The target was a GIY-YIG nuclease family protein from Chloroflexota.

Target sequence: MSNGIIATYMVASLQGVLYTGFTVNLRDRIEQHRVGLGGEFSSLYRNSKLVWCEVAESIESAREREAQIKRWRRSKKVWLIERENPYWEDISWKVN

Starting binder sequence: MDKSKAKRLVKEAAKVLIKMFNTEIGTREFSRLFKEAHRVVAEALEVVGSPELSRRFAIVTPDTEPYEAVSRLISIVEAIEYIANQ

Structure prediction before any mutation:
Amino acid sequence: MSNGIIATYMVASLQGVLYTGFTVNLRDRIEQHRVGLGGEFSSLYRNSKLVWCEVAESIESAREREAQIKRWRRSKKVWLIERENPYWEDISWKVN
Amino acid sequence: MDKSKAKRLVKEAAKVLIKMFNTEIGTREFSRLFKEAHRVVAEALEVVGSPELSRRFAIVTPDTEPYEAVSRLISIVEAIEYIANQ
Repeated sequence: MSNGIIATYMVASLQGVLYTGFTVNLRDRIEQHRVGLGGEFSSLYRNSKLVWCEVAESIESAREREAQIKRWRRSKKVWLIERENPYWEDISWKVN
Repeated sequence: MDKSKAKRLVKEAAKVLIKMFNTEIGTREFSRLFKEAHRVVAEALEVVGSPELSRRFAIVTPDTEPYEAVSRLISIVEAIEYIANQ
């Protein structure tokens, strides 16, 4: 039984480096960020914060959105984040 | 493709890129890590032979905005990792 929130998201390092991803369970992904689980880049997320997310209707649309955002120049990613999160606060605790 | 070699290069590149992700931009250490990551990713791309990833990699140069450069190299290595695990 899958009960997850499908989403595209961006995390930011303390220095402001952005990483874009997608997940089939946003709540679980947030928990993984806190405990550092994942592939070769898992430790990258330990000292980063969730700065943007967008719920998707399907895995396909979340993946397509992720690919789209990954191609953007940084200025466009920053614009997208700051529309709703102008101070780059960690929004992970709001996802419940 | 030599999957074993590709996986080793992915691990090597990831290690460098994780350090870069946490290194202050504009320092000599950041510049050193960029050169190392760029070289390792180029080598990994030779192993996997992806024209699409090579085009994405070509955009990342010493003149690329540093935040963008790190993000793009990480994305490319993740794509290489996916290919190597198929």

All structures here were computed, and every effect on binding is a prediction drawn from them rather than a measurement.

## Step 1: E78M

In the starting binder, the first parent sequence, E78 on helix 4 hydrogen-bonded to target Y19, lay against target Y19 and F41, and formed a salt bridge with target K70. E78M was predicted to be harmless but no help, and was not kept. Methionine retained both aromatic contacts without the polar bonds, suggesting that a flexible nonpolar chain could compensate for their loss.

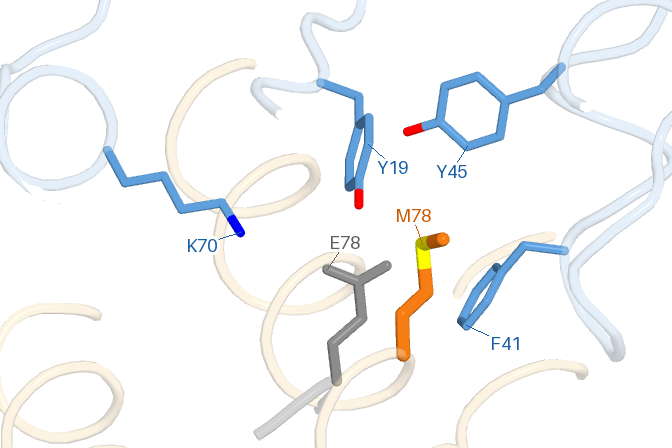
E78M, with the old side chain in gray, the new one in orange, and target Y19, F41, Y45 and K70 in blue. Only one of the repeated predictions is pictured each time, with dashes for its possible hydrogen bonds; some don't hold up in repeat predictions, and the text doesn't count them.

## Step 2: P51E

Binder P51, on helix 3, had no consistent contact with the target. Predicted binding was essentially unchanged by P51E, and the parent sequence stayed. The glutamate found no partner either, which probably explains the indifference.

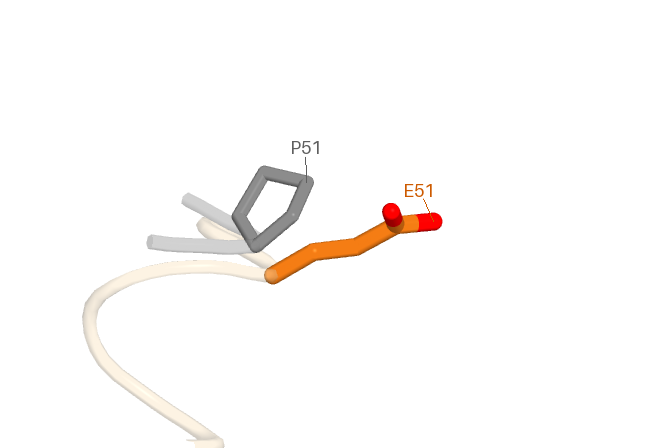
P51E, with no target residue near enough to be drawn.

## Step 3: A14D

A14, on the binder's helix 1, rested against target F41. The A14D variant was predicted to bind more weakly and was dropped. It could not be placed reliably on the target, plausibly because a carboxylate pressed against a phenyl ring gives up water without gaining a polar partner.

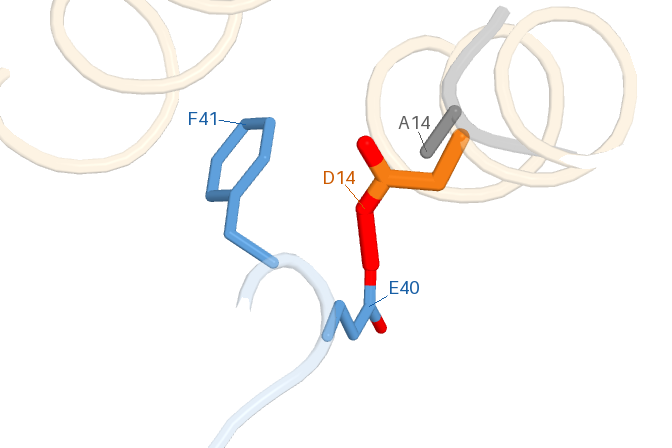
A14D beside target E40 and F41.

## Step 4: E68I

Binder E68, on helix 4, formed a salt bridge with target R73. E68I came out behind in the prediction and was discarded. No dependable binding arrangement emerged. Isoleucine cannot pair with arginine, so the lost charge attraction may have been responsible.

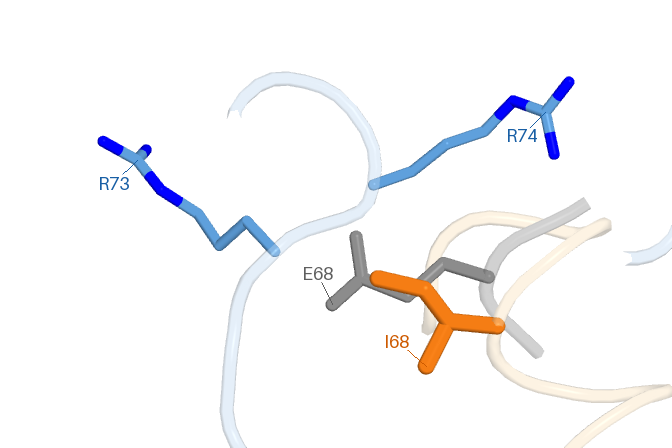
E68I near target R73 and R74.

## Step 5: I74E

I74, on the binder's helix 4, nestled among target Y19, F41 and L44. I74E was predicted to weaken binding and was not retained. The model gave no trustworthy complex, and the likely cause was a charge introduced into a hydrophobic cluster.

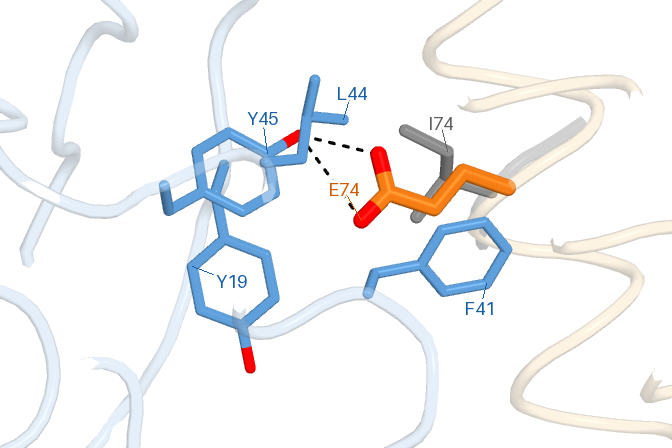
I74E with target Y19, F41, L44 and Y45.

## Step 6: K11Y+Y67V+V77W

Binder K11, on helix 1, touched target E40. On helix 4, Y67 contacted target Q15, G16, V17 and R74 and hydrogen-bonded to the Q15 backbone, while V77 met target F41. Together the substitutions were predicted to be harmful, and none was kept. The binder's position became uncertain. Crowding by tryptophan or the shorter reach of valine could have contributed, but the effects could not be separated.

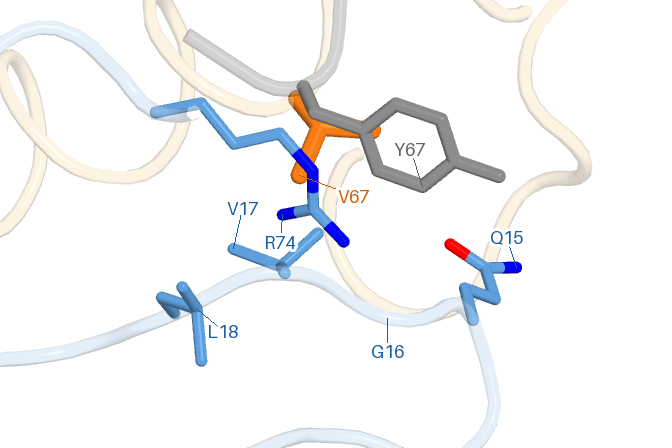
Y67V with target Q15, G16, V17, L18 and R74.

## Step 7: E78L

E78L replaced the helix 4 glutamate that engaged target Y19, F41 and K70. This variant fell behind the parent sequence in the prediction and was set aside. It yielded no reliable complex to inspect. Since methionine had been tolerated, loss of charge alone was an unlikely explanation; the branched shape of leucine may have fitted less well.

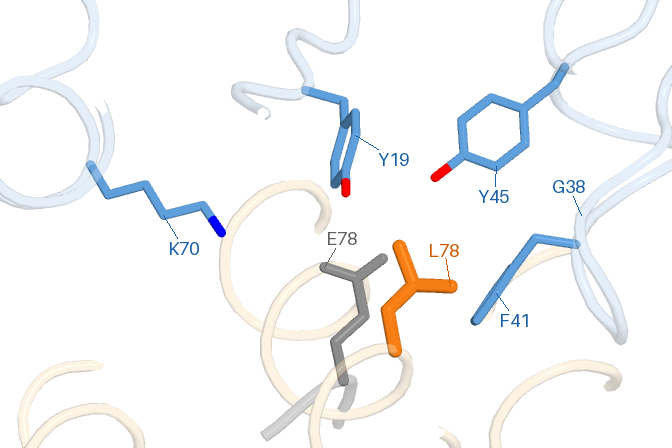
E78L among target Y19, G38, F41, Y45 and K70.

## Step 8: S75D

Binder S75, on helix 4, only grazed target K70. With S75D, the binder was predicted to bind much more tightly, and this variant became the parent sequence.

D75 formed a salt bridge with target K70 and both touched and hydrogen-bonded to target Y19. Elsewhere, binder F21 gained contact with target A12 and L18, and binder E65 with target R73, while binder Y67 lost its hold on target Q15 and G16. A carboxylate can accept a hydrogen bond from tyrosine while pairing with lysine, and this double role probably outweighed repulsion from nearby target E66.

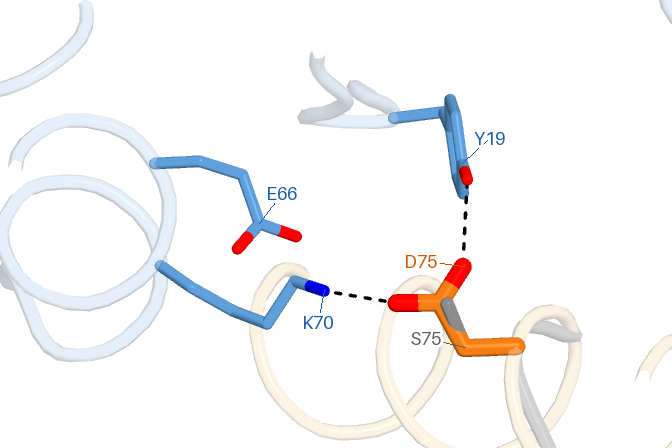
S75D with target Y19, E66 and K70, the old binder superimposed on the new pose.

## Step 9: I74M+D75Y+V77Q

All three positions lay on the binder's helix 4: I74 touched target Y19 and F41, D75 bonded to target Y19 and K70, and V77 touched target F41. The combination was predicted to weaken binding greatly and was rejected. No credible placement was found. Losing the aspartate's salt bridge was a reasonable suspect, although the two altered hydrophobic contacts could also have mattered.

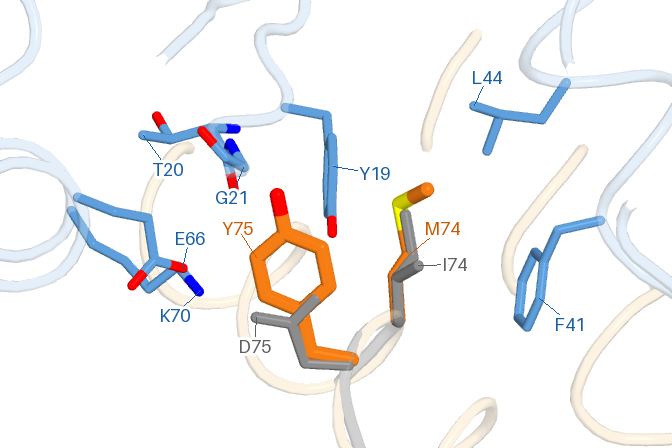
D75Y and I74M laid onto the earlier pose, with target residues including Y19, F41, E66 and K70.

## Step 10: S4E

S4, early in the binder's helix 1, made no lasting target contact. S4E was predicted to be harmful, so serine stayed. Glutamate made no stable contact either, yet binder F21 lost target A12 and L18, and binder E65 lost target R73. The local contacts did not explain these distant changes.

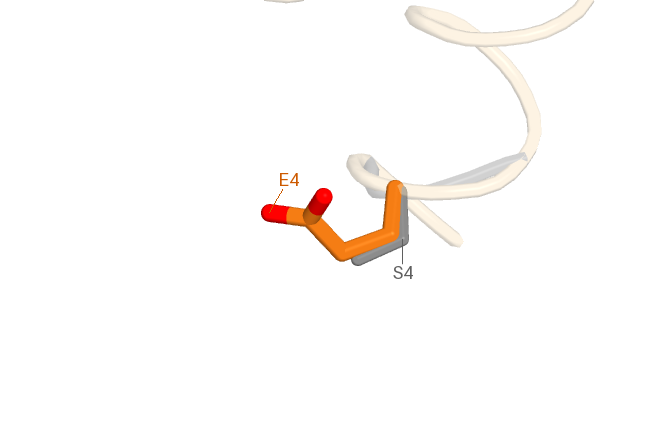
S4E, the old binder superimposed on the new pose, with no target residue close enough to show.

## Step 11: I18V+F21M+E81Q

On the binder's helix 1, I18 touched target F41 and L44, while F21 spread across target A12, S13, V17, L18, Y19, L44 and S48 and made a backbone hydrogen bond to S13. Binder E81, on helix 4, hydrogen-bonded to the backbone of target E40 despite their like charges. The variant was predicted to bind more weakly and was dropped.

V18 kept only target L44, M21 reached target Q15, V17 and L44, and Q81 scarcely met target E40. Reduced hydrophobic coverage was a plausible cause, though no single substitution could be blamed.

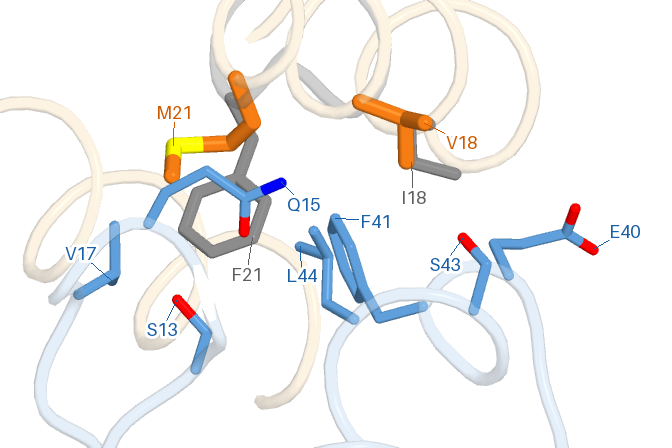
F21M and I18V with target residues including S13, V17, F41 and L44, the old binder laid onto the new pose.

## Step 12: L17F+E68N+E81A

Binder L17, on helix 1, leaned on target F41. On helix 4, E68 now lay against target K70, and E81 bonded to the backbone of target E40. The trio came out far behind in the prediction, leaving the parent sequence in place. The binder had no well-defined position, so crowding near target F41 and lost polar contacts remained only possible explanations.

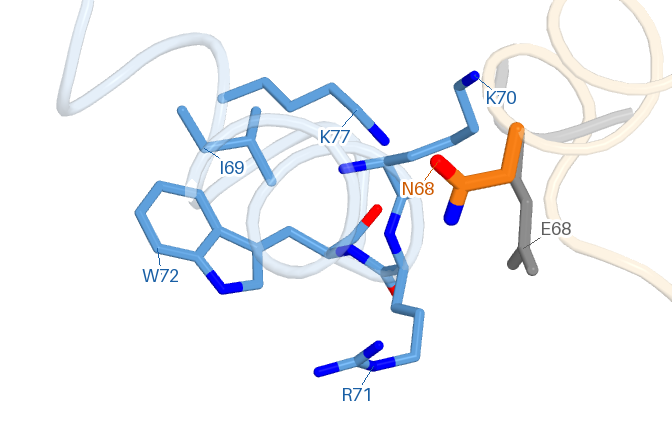
E68N laid onto the earlier pose, with target I69, K70, R71, W72 and K77.

## Step 13: K11E+E24H+D75Q

Binder K11 on helix 1 contacted target E40, loop residue E24 brushed target Q15, and D75 on helix 4 linked target Y19 and K70. These substitutions were predicted to be very harmful as a group and were discarded.

The binder shifted. Q75 touched target K70 without a salt bridge and no longer bonded to target Y19, E11 hardly reached target E40, and H24 remained marginal. The result fitted an important role for the aspartate, but repulsion between binder E11 and target E40 may have added to the damage.

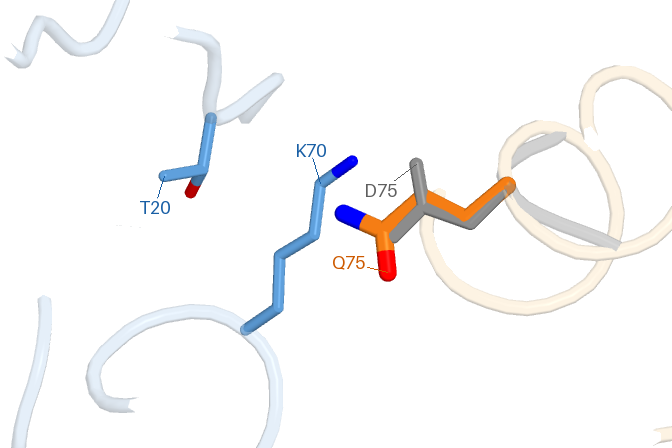
D75Q with target T20 and K70, the old binder superimposed on the new pose.

## Step 14: I18E+N22E+E65D

On the binder's helix 1, I18 contacted target F41 and L44, and N22 skimmed target S13 and Q15. Binder E65, in a loop, rested on target R73. The combination came out ahead in the prediction, and all three substitutions joined S75D in the parent sequence.

In a shifted pose, E18 hydrogen-bonded to target S43 while still touching target L44. E22 had no regular partner, and D65 lightly met target R74. Binder F21 and T23 gained backbone hydrogen bonds to target Q15, though F21 lost its bond to target S13. The new polar contacts may have helped, but credit could not be assigned individually.

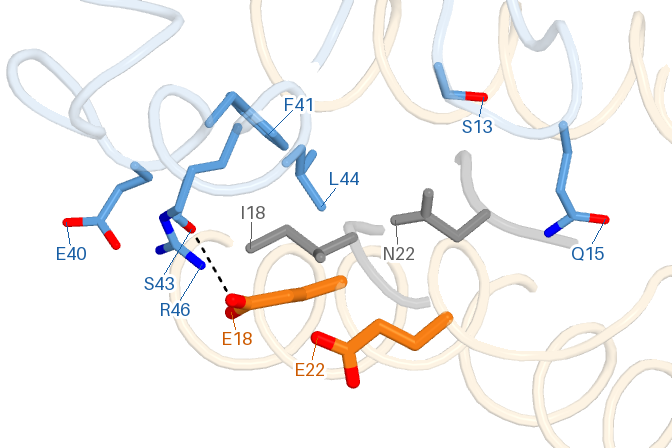
I18E and N22E with target residues including S13, Q15, F41, S43 and L44.

## Step 15: Y67F

Binder Y67, on helix 4, lay across target Q15, G16, V17 and R74. Y67F left predicted binding about level and was not adopted. Phenylalanine touched the same residues, implying that the hydroxyl contributed little in this pose.

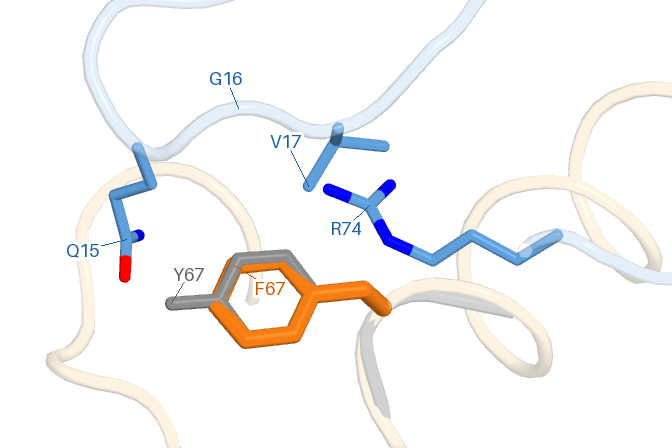
Y67F against target Q15, G16, V17 and R74.

## Step 16: Y67D

Y67D exchanged the same ring, still against target Q15, G16, V17 and R74, for a short acidic side chain. It was predicted to strengthen binding greatly and entered the parent sequence.

The binder moved again. D67 formed a salt bridge with target R74, hydrogen-bonded to the backbone of target L18, and contacted target K77. Binder F21 recovered target A12 and L18 and its backbone bond to S13, while the bonds to target Q15 disappeared. Aspartate probably suited this basic patch better than a neutral ring, and its small size may have let the binder settle differently.

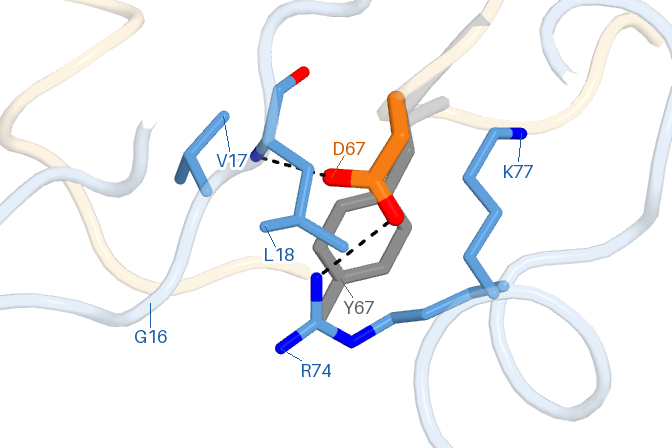
Y67D with target G16, V17, L18, R74 and K77, the old binder laid onto the new pose.

## Step 17: E24H+I25E+E78Y

In a binder loop, E24 grazed target Q15 and I25 contacted target V17 and R74. On helix 4, E78 now touched target F41 and Y45 and hydrogen-bonded to the latter. The variant was predicted to bind more weakly and was not kept.

H24 stayed peripheral, E25 gained a salt bridge with target R74, and Y78 met target L37 and F41 but lost Y45. Binder F21 also lost target A12 and L18. These losses may have outweighed the added salt bridge, although the individual effects were unresolved.

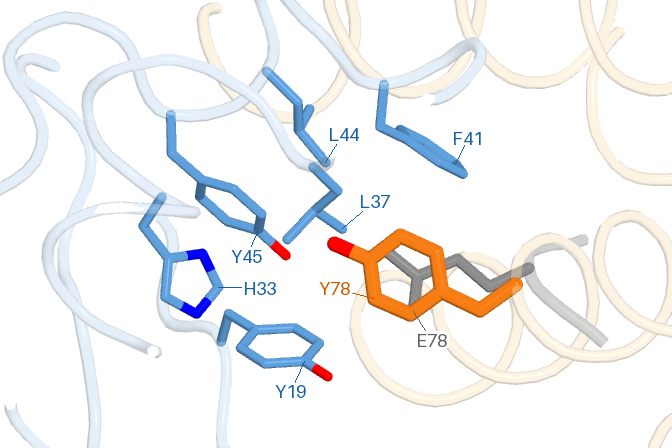
E78Y with target Y19, H33, L37, F41, L44 and Y45.

## Step 18: D67M

Binder D67, on helix 4, paired with target R74, bonded to the backbone of target L18, and touched target K77. D67M came out far behind in the prediction, and aspartate was retained. Methionine lay against target G16, V17 and R74, much as the aromatic residues had, with neither polar bond. This supported the inference that the position benefited from a short, charged hydrogen-bond acceptor.

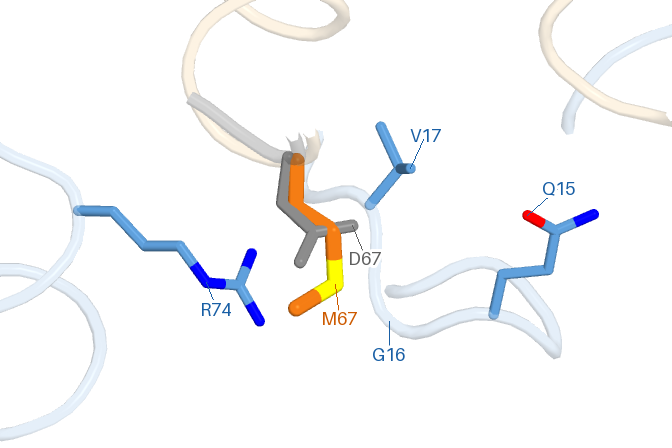
D67M with target Q15, G16, V17 and R74, the old binder superimposed on the new pose.

## What the predictions favored

The best design came from step 16. It carried I18E+N22E+E65D+Y67D+S75D and was predicted to bind far more tightly than the starting binder.

Final binder sequence: MDKSKAKRLVKEAAKVLEKMFETEIGTREFSRLFKEAHRVVAEALEVVGSPELSRRFAIVTPDTDPDEAVSRLIDIVEAIEYIANQ

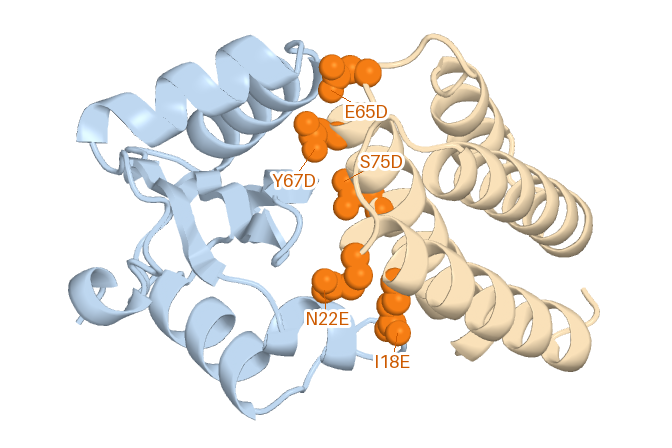
The final complex, with the target in pale blue, the binder in pale orange, and side chains that differ from the start as orange spheres.

The predictions most clearly favored aspartates at binder positions 67 and 75. Each combined a salt bridge with a hydrogen bond: D67 with target R74 and the L18 backbone, and D75 with target K70 and Y19. Binder S71 added hydrogen bonds to the target backbone at L18 and T20. Binder D65 paired with target K77 in the final model, but it, E18 and E22 were favored only as a set.

The modeled interface also relied on nonpolar side chains. Binder A14, L17, I74 and V77 gathered around target F41, and the aromatic F21 covered the target's strand residues around V17 together with L44. Binder position 78 accepted glutamate or methionine in the starting design, whereas leucine was disfavored.

The predictions argued against acidic residues at binder positions 14 and 74, isoleucine at 68, and replacing either key aspartate. Overall, they favored hydrophobic cover for target F41, with short acidic side chains placed where a positive charge and a hydrogen-bond donor on the target could be reached together.